# Side-chain swaps in a minibinder for dynactin subunit 5

The target was dynactin subunit 5 from Dothideomycetes.

Target sequence: MSRPSASSARRTQKSEYIETDTGNKISRRSRIEGKANIMLGGKTVIMGGAIIRGDLTKEPERTADGKLAKTTTAIVVGRGTIICSDVIIRPPMRMTRGQMSFYQLRIGDNVFIGPGTHVSALSISSNVHIGPGCILSPFCIIKENCKIMAGSVLPHSMVVPTNSLVAGNPAQIVGELGDGWGQGGGGEGEEWVEGGDLRSLVRSIR

Starting binder sequence: MPYLQDVRDLASGISPREAFRRRARRAIANGAPRSVVEEVVARFDRAPDADFMAFLERVARKFGLDDFAESALELYEFAR

Backbone model:
């Protein structure tokens, strides 16, 4: 194959995605703030336009031994998770007596977060599928094996129990999923790689 | 819950800036000092502002406006 577009006009062209040592693929078009405060579990994809606000963290507090604790992780993302285009991941926050605090946002393994979804959850457990255009308000807790249908708007602090199907604005639990639903990725390639152009990328992570 | 309306506004396609202006009007209606709220709105409009969080903390401490200041920061960071 000759050059991508012009072999005689060779110039350095960066690939769309940066690959980490643990197999994460991060779009160069994503906006990753506070990278030192973000952990990825490996084989996780962050697509273009996604915004990951690891810079939103609480000032260190003293540990039990009197030393200033380094708040090392604002956002934790597990293994094999897909953060689609234009998703915003922003740690939940609380103002109390004039002091703002940010809380760690945890995302588990094998989680799909659809395009344009805004996430300020406290935690999202493993094997969860979140459709496009959702809003997960601060301090939501999503247990394992859940599906959040496209366009759902979860109010502050909503708890979604294991095996839930969630929909609506404001979101409600509208059904129950079988125990193994999320482990199959809702049919591995179909639901979680909707859009077609992700299948090659997902396979390359494996 | 004072944050549900903000979330519903955003979900309906209202910009974070307009959602916050609506929140500010509600705060004034509920007794927050108009001049303080207007200063916060003016400061919200000046982006980027690395000192905005510290400013909101001072407002919350001085005037007892924790919920308003929290909402302002949430919406400000949503807009970024």
């Amino acid at each position: 194959m000759s050059r991508p577009s012009a072999s005689s006009a060779r110039r350095t062209q960066k690939s769309e995605y940066i690959e980490t040592d643990t197999g994460n693929k991060i779009s160069r078009r994503s906006r990753i703030e506070g990278k030192a405060n973000i952990m990825l579990g490996g084989k996780t994809v962050i697509m273009g336009g996604a915004i990951i606000r690891g810079d939103l963290t609480k000032e260190p507090e003293r540990t039990a031994d009197g030393k200033l604790a380094k708040t090392t992780t604002a956002i934790v993302v597990g293994r094999g998770t897909i953060i689609c285009s234009d998703v915003i991941i922003r740690p939940p926050m609380r103002m109390t007596r004039g002091q703002m605090s940010f809380y760690q946002l945890r995302i588990g393994d094998n989680v799909f977060i659809g395009p344009g979804t805004h996430v300020s959850a406290l935690s999202i457990s493993s094997n969860v599928h979140i459709g496009p255009g959702c809003i997960l308000s601060p301090f939501c807790i999503i247990k394992e094996n859940c599906k959040i249908m496209a366009g759902s708007v979860l109010p502050h602090s909503m708890v979604v129990p294991t095996n839930s199907l969630v929909a609506g604005n404001p979101a409600q639990i509208v059904g129950e999923l079988g125990d193994g639903w999320g482990q199959g990725g809702g049919g591995e390639g179909e639901e979680w790689v909707e859009g077609g152009d992700l299948r090659s990328l997902v396979r390359s992570i494996r | 819950m004072p944050y549900l309306q903000d979330v519903r506004d955003l979900a309906s396609g209202i910009s974070p800036r307009e959602a916050f202006r609506r929140r500010a009007r509600r705060a004034i209606a509920n007794g927050a000092p108009r001049s303080v709220v207007e200063e916060v709105v003016a400061r919200f409009d000046r982006a980027p502002d690395a000192d905005f969080m510290a400013f909101l903390e001072r407002v919350a401490r001085k005037f007892g406006l924790d919920d308003f200041a929290e909402s302002a920061l949430e919406l400000y960071e949503f807009a970024r």

All structures and binding effects described here were computed, and none was measured.

## Tyrosine at 57 and lysine at 77

The first variant put tyrosine in place of Glu57 and lysine in place of Glu77. Glu57, on binder helix 4, had lain against target Met95, Gly98, Gln99 and Met100, hydrogen-bonding to the Met100 backbone. Glu77, on helix 5, had formed a salt bridge with target Arg53 and touched Leu56.

The model suggested that this variant may well bind far less tightly than the starting design, which remained the running best. No reliable pose emerged, so the cause is uncertain. A ring may have crowded the backbone site, or lysine may have been repelled by the target's arginines.

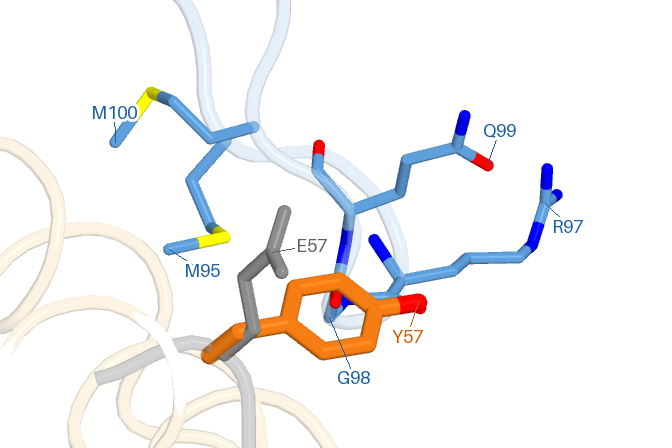
Tyrosine in place of Glu57, laid onto the earlier design's pose near target Met95, Gly98 and Met100, with the old side chain gray, the new one orange and target residues blue. Throughout, dashed lines are the polar contacts of just the one model drawn; the text follows the consensus of the predictions, so the two can differ.

## Glutamine at 70 and tyrosine at 74

This variant had glutamine in place of Glu70 and tyrosine in place of Glu74, both on helix 5. Glu70 had made a salt bridge with target Arg94 and a hydrogen bond to the Met95 backbone. Glu74 had rested on target Met93.

Together, the swaps were predicted to be detrimental to binding and were dropped. Gln70 kept the hydrogen bond but, being neutral, gave up the salt bridge, a plausible cost. Tyr74 lay against target Pro138 instead of Met93.

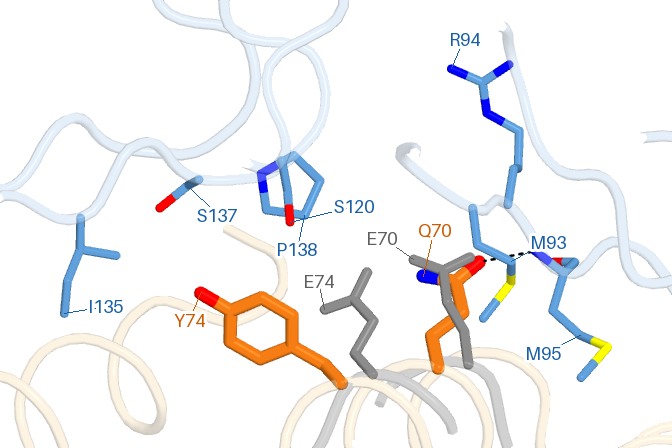
Glutamine in place of Glu70 and tyrosine in place of Glu74, with target Met93, Arg94, Met95 and Pro138.

## Tryptophan at 61 and 80

Tryptophan went in place of both Arg61 and Arg80. Arg61, on helix 4, had hydrogen-bonded to the backbone of target Gly98. Arg80, the binder's final residue, had shared a backbone hydrogen bond with target Arg31 and sat near the like charge of Arg53.

The calculation suggested poorer binding, and neither swap was kept. Trp61 only grazed target Arg97 and Gly98, and Trp80 scarcely reached Arg31. The large rings apparently found too little surface to repay the lost hydrogen bonds.

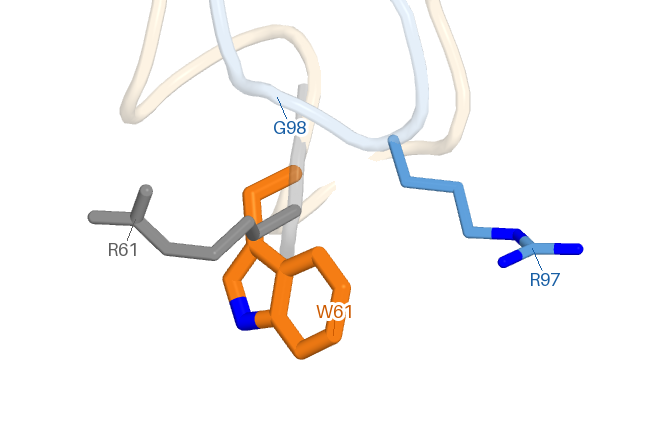
Tryptophan in place of Arg61, with target Arg97 and Gly98.

## Glutamate at 49 and glutamine at 77

Here glutamate stood in place of Asp49 and glutamine in place of Glu77. Asp49, on helix 4, had made no lasting target contact, while Glu77 had paired with target Arg53.

By prediction, this variant may well bind more tightly, and it became the running best. Glu49, one carbon longer than aspartate, formed a salt bridge with Arg53 despite lying near the negative target Asp55. Gln77 settled against target Arg90. The likely benefit was that Arg53 kept an acidic partner while position 77 took up another contact.

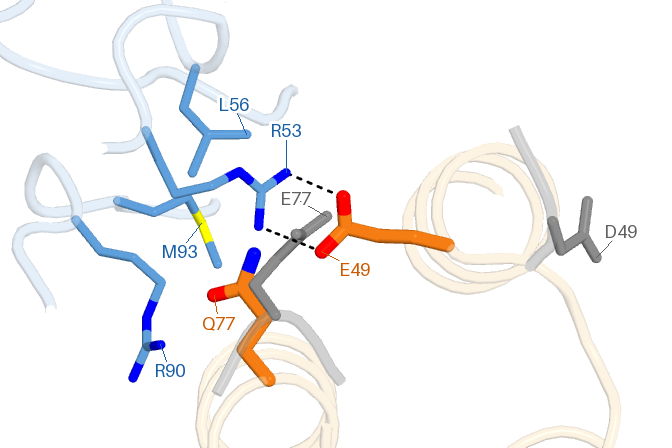
Glutamine in place of Glu77 and glutamate in place of Asp49, with target Arg53, Leu56 and Arg90.

## Glutamate at 10 and aspartate at 57

This variant carried glutamate in place of Leu10, a helix 1 residue without a persistent target contact, and aspartate in place of Glu57, which had bonded to the backbone of target Met100.

The pair was predicted to be strongly detrimental to binding and was discarded. Asp57 kept the charge but seemed too short to make the hydrogen bond. Glu10 brushed target Ile135, Val153 and Asn169, a largely nonpolar patch offering little to a carboxylate.

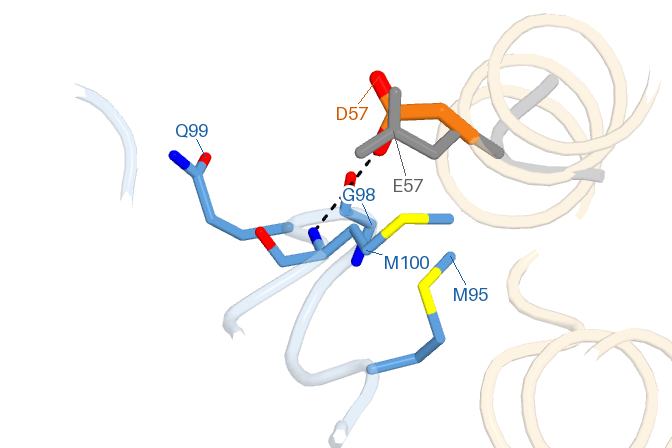
Aspartate in place of Glu57, with target Met95, Gly98, Gln99 and Met100.

## Threonine at 61 and asparagine at 70

Threonine went in place of Arg61, which had bonded to target Gly98, and asparagine in place of Glu70, which had lain along target Met93, Arg94 and Met95.

Modelling suggested poorer binding, so the running best stood. Thr61 lost the hydrogen bond and hardly met the target's Arg97–Gly98 loop. Asn70 still bonded to the Met95 backbone but no longer touched Met93. Both side chains may simply have lacked reach.

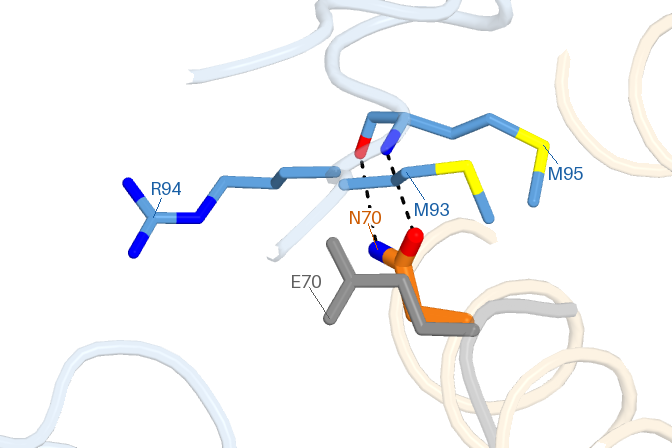
Asparagine in place of Glu70, with target Met93, Arg94 and Met95.

## Phenylalanine at 53 and glutamate at 56

On helix 4, this variant had phenylalanine in place of Met53 and glutamate in place of Leu56. Met53 had nestled against target Met100 and Phe102, while Leu56 had just skimmed target Met95.

The prediction was that it may well bind much less tightly, and it was set aside. The model could not place it with confidence. A rigid ring might fit poorly where flexible methionine had sat, and a charge beside this greasy patch could be costly, but both explanations are guesses.

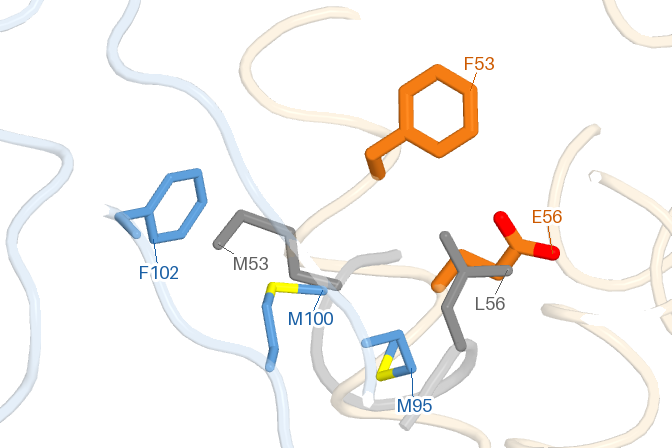
Phenylalanine in place of Met53 and glutamate in place of Leu56, laid onto the earlier design's pose near target Met95, Met100 and Phe102.

## Methionine at 49 and 57

Methionine went in place of Glu49, the partner of target Arg53, and in place of Glu57, the partner of the target's Met100 backbone.

These swaps were predicted to be very harmful to binding and were not kept. Met49 touched target Leu56, and Met57 lay against target Met95, Gly98 and Met100, but the salt bridge and hydrogen bond were gone. Nonpolar contact seemed a poor substitute for those polar links.

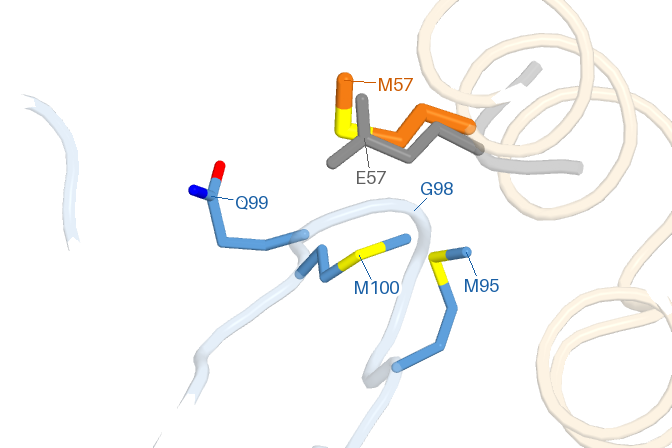
Methionine in place of Glu57, with target Met95, Gly98, Gln99 and Met100.

## Isoleucine at 66 and methionine at 73

This variant put isoleucine in place of Asp66 and methionine in place of Leu73, both on helix 5. Asp66 had touched target Met95 and Thr96 and hydrogen-bonded to the backbone of Arg97 and Gly98. Leu73 had contacted target Met93 and Met100.

The computed result pointed to poorer binding, and both swaps were dropped. Met73 kept leucine's partners, whereas Ile66 retained only Met95. Position 66 was the likelier cause, since a hydrocarbon side chain cannot accept hydrogen bonds from a loop's backbone.

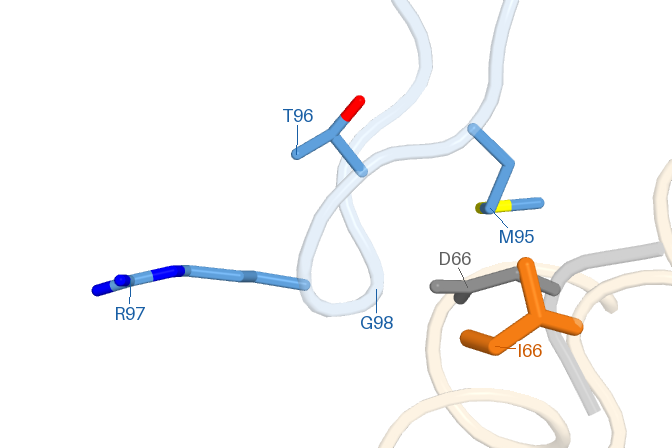
Isoleucine in place of Asp66, with target Met95, Thr96, Arg97 and Gly98.

## Leucine at 53 and glutamate at 77

Leucine stood in place of Met53, which had touched target Met100 and Phe102, and glutamate in place of Gln77, which had leaned on target Arg90.

In the model's estimate, this variant may well bind far less tightly, so it went no further. Leu53 kept Met100 but lost Phe102, perhaps because it is shorter than methionine. Glu77 regained its salt bridge with target Arg53, which did not rescue the variant.

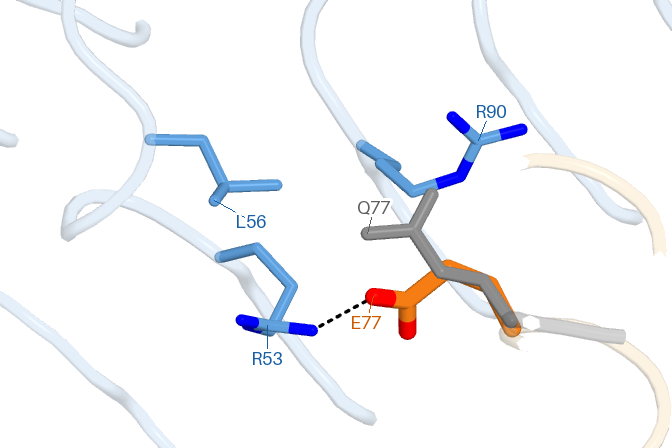
Glutamate in place of Gln77, with target Arg53, Leu56 and Arg90.

## Phenylalanine at 73 and leucine at 78

This variant had phenylalanine in place of Leu73 and leucine in place of Phe78. On helix 5, Leu73 had met target Met93 and Met100, and Phe78 had met target His118 and Ile135.

The pair was predicted to be beneficial for binding and gave the new running best. Phe73 kept Met93 and reached target Phe102, while Leu78 held only His118. Binder Val7 also shifted from target Val153 to Pro155 and Pro170. The ring at 73 plausibly filled the methionine-rich aromatic patch better, though its share of the gain was not isolated.

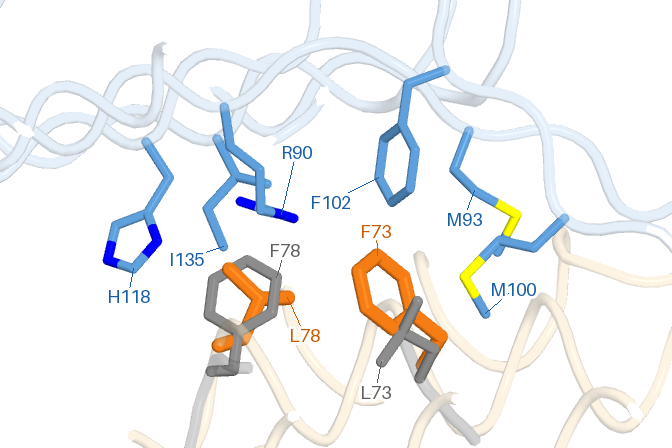
Phenylalanine in place of Leu73 and leucine in place of Phe78, with target Met93, Met100, Phe102, His118 and Ile135.

## Aspartate at 57 and leucine at 73

Aspartate went in place of Glu57, which had touched target Met95 and bonded to Met100, and leucine in place of Phe73, which had spanned target Met93 and Phe102.

The calculation indicated much poorer binding, and the running best was unchanged. Asp57 touched only Met100 and again missed the hydrogen bond, while Leu73 traded Phe102 for Met100. Shortening the side chain probably mattered at both sites.

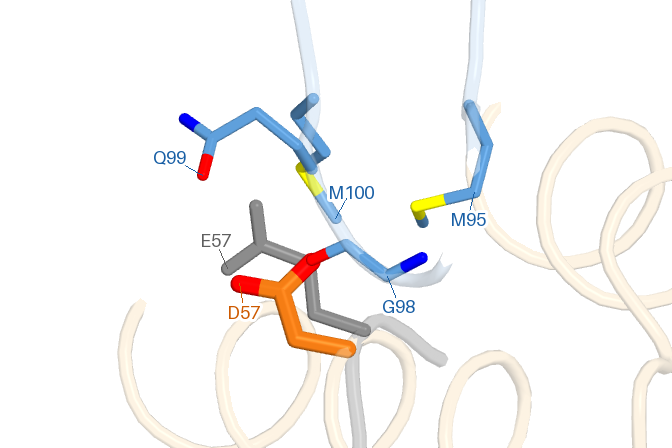
Aspartate in place of Glu57, with target Met95, Gly98, Gln99 and Met100.

## Leucine at 69 and isoleucine at 73

This variant carried leucine in place of Ala69, a helix 5 residue that had sat against target Met95, and isoleucine in place of Phe73, the neighbor of target Met93 and Phe102.

Prediction suggested it may well bind much less tightly, and it was discarded. Ile73 reached only Met93. Leu69, although larger than alanine, made only faint contact with Met95, and binder Glu57 lost that residue too. The extra bulk may have disturbed the fit around Met95.

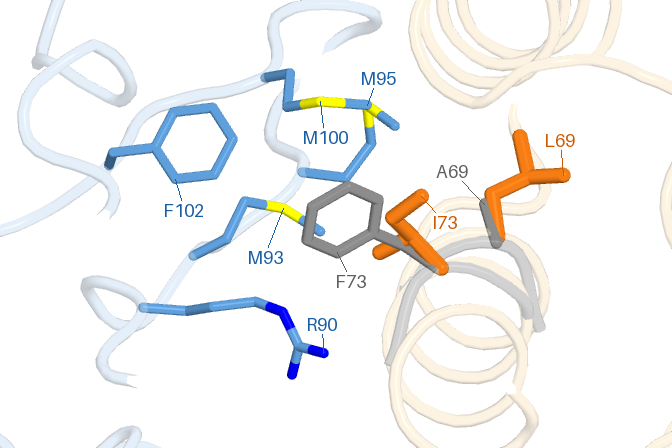
Isoleucine in place of Phe73 and leucine in place of Ala69, with target Met93, Met95, Met100 and Phe102.

## Valine at 56 and aspartate at 61

Valine went in place of Leu56, which had grazed target Met95, and aspartate in place of Arg61, which had bonded to target Gly98.

The swaps were predicted to be strongly detrimental to binding and were dropped. Val56 made slight contact with target Met95 and Met100, and Asp61 lost the hydrogen bond. These modest contact changes did not fully explain so large a drop. Both new residues favor helices less than the old ones, which may have contributed.

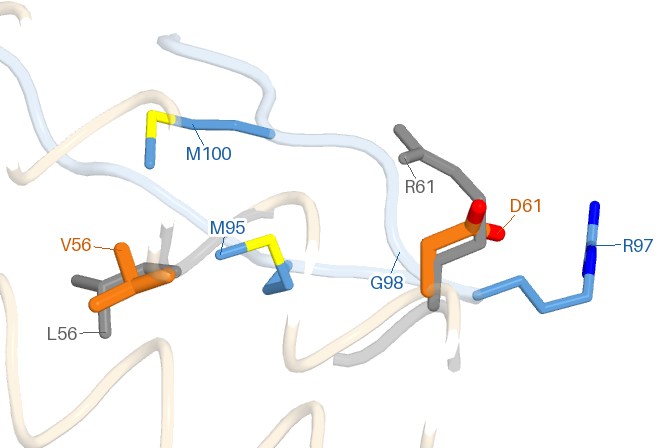
Aspartate in place of Arg61 and valine in place of Leu56, with target Met95, Arg97, Gly98 and Met100.

## Glutamine at 57 and tryptophan at 74

Here glutamine stood in place of Glu57, which had bonded to the target's Met100 backbone, and tryptophan in place of Glu74, which by now rested on target Pro138.

Modelling suggested better binding, and this variant became the running best. Gln57, as long as glutamate, preserved the hydrogen bond and added target Gly98. Trp74 spread across target Ser137, Pro138 and His156, probably burying more surface than the earlier tyrosine had. Binder Arg61 lost its bond to Gly98, so that bond appeared dispensable here.

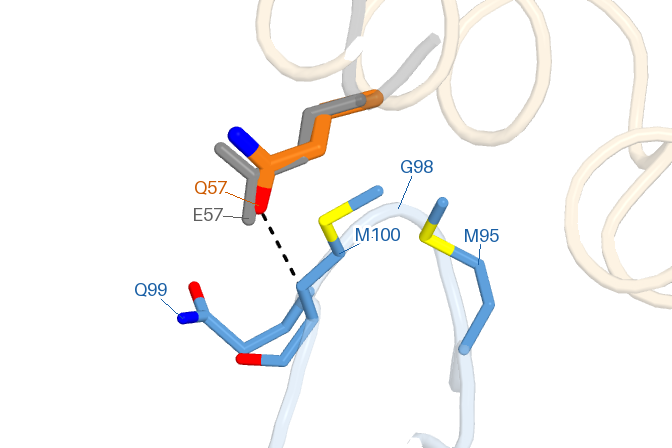
Glutamine in place of Glu57, with target Met95, Gly98, Gln99 and Met100.

## Alanine at 77 and methionine at 78

This variant had alanine in place of Gln77 and methionine in place of Leu78. Gln77 had lain against target Arg90, with a backbone hydrogen bond between them, and Leu78 had touched target His118.

As modelled, it may well bind less tightly, and it was not kept. Ala77 still touched Arg90 but lost the hydrogen bond, a possible cause. Met78 added target Ile135, while helix 1 residues Val7 and Ala11 slipped off target Pro170.

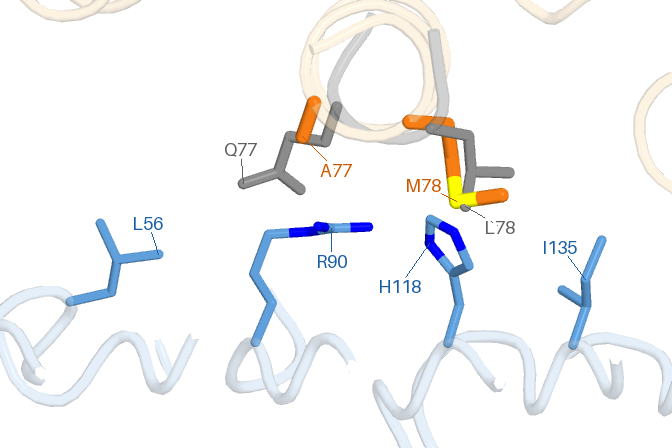
Methionine in place of Leu78 and alanine in place of Gln77, with target Arg90, His118 and Ile135.

## Leucine at 70 and glutamate at 77

Leucine went in place of Glu70, which had bonded to the backbone of target Met95, and glutamate in place of Gln77, the partner of target Arg90.

The combination was predicted to be very harmful to binding and was set aside. Leu70 still lay along target Met93, Arg94 and Met95 but could not make the hydrogen bond. Glu77 gained salt bridges with target Arg53 and Arg90, and binder Trp74 lost target His156. The added charge pairs apparently could not offset these losses.

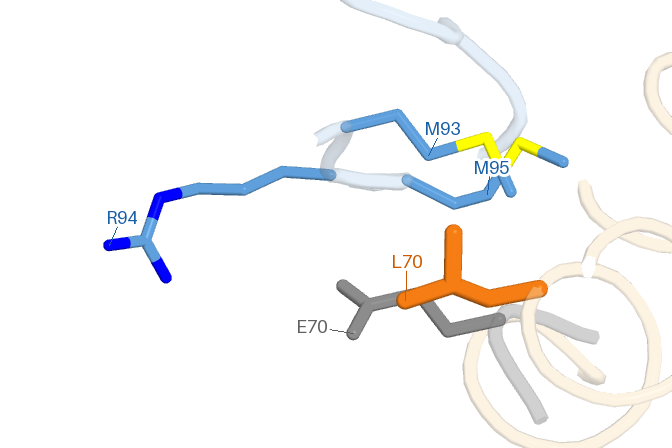
Leucine in place of Glu70, with target Met93, Arg94 and Met95.

## Valine at 77 and tyrosine at 78

This variant put valine in place of Gln77, which had bonded to target Arg90, and tyrosine in place of Leu78, which had rested on target His118.

The calculation suggested far poorer binding, and neither swap was kept. Val77 touched Arg90 without the hydrogen bond, and Tyr78 extended to target Ile135. Binder Trp74 lost target His156, and Val7 and Ala11 lost Pro170. As with methionine, a longer residue at 78 may have nudged the binder away from other contacts.

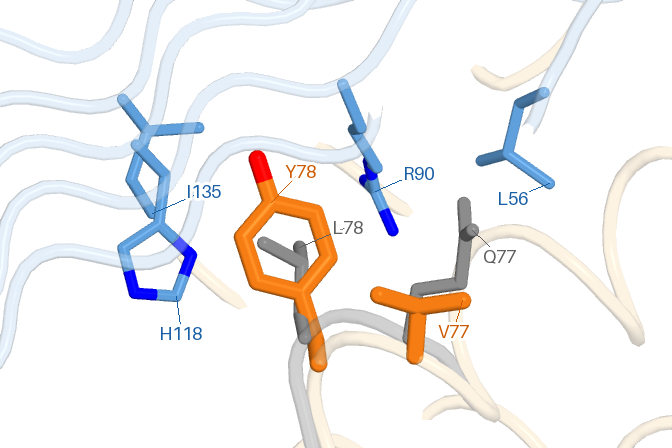
Tyrosine in place of Leu78 and valine in place of Gln77, with target Arg90, His118 and Ile135.

## The resulting design

The best design overall carried Glu49, Gln57, Phe73, Trp74, Gln77 and Leu78. It was predicted to bind far better than the starting design, with a confidently modelled interface.

Final binder sequence: MPYLQDVRDLASGISPREAFRRRARRAIANGAPRSVVEEVVARFDRAPEADFMAFLQRVARKFGLDDFAESAFWLYQLAR

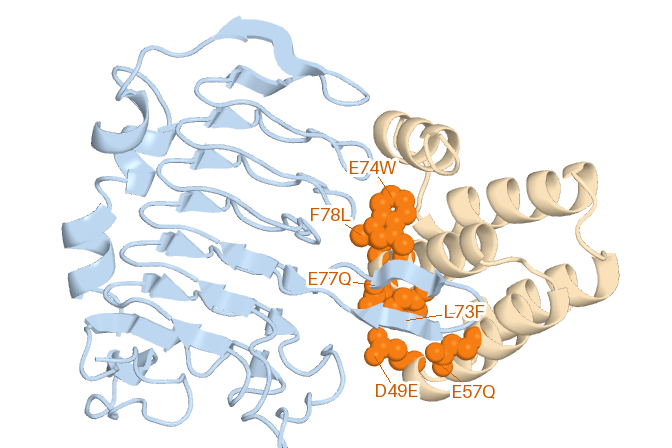
The whole final complex, with the target pale blue, the binder pale orange and the side chains that differ from the start as orange spheres.

## What the predictions favor against this target

Every variant combined two swaps, so preferences at single positions are inferences.

The predictions favor polar side chains that reach the target's exposed backbone from Met95 to Met100. On the binder, that means glutamine or glutamate at 57, aspartate at 66 and glutamate at 70. Around them, the target's Met93, Met95, Met100 and Phe102 suit nonpolar partners: flexible methionine at 53, phenylalanine at 73 and small alanines at 60 and 69.

Farther out, the predictions favor glutamate at 49 for target Arg53, glutamine at 77 for Arg90, tryptophan at 74 over Pro138 and His156, and leucine at 78 against His118. Binder helix 1 supplies contacts around target Pro170. Arginine at 61 is worth retaining, since every variant replacing it fared worse.

The predictions argue against shortening position 57, making 57, 66 or 70 hydrophobic, and shrinking 73 or enlarging 78. They also give no support to restoring an acid at 77, where extra salt bridges never came with better predicted binding.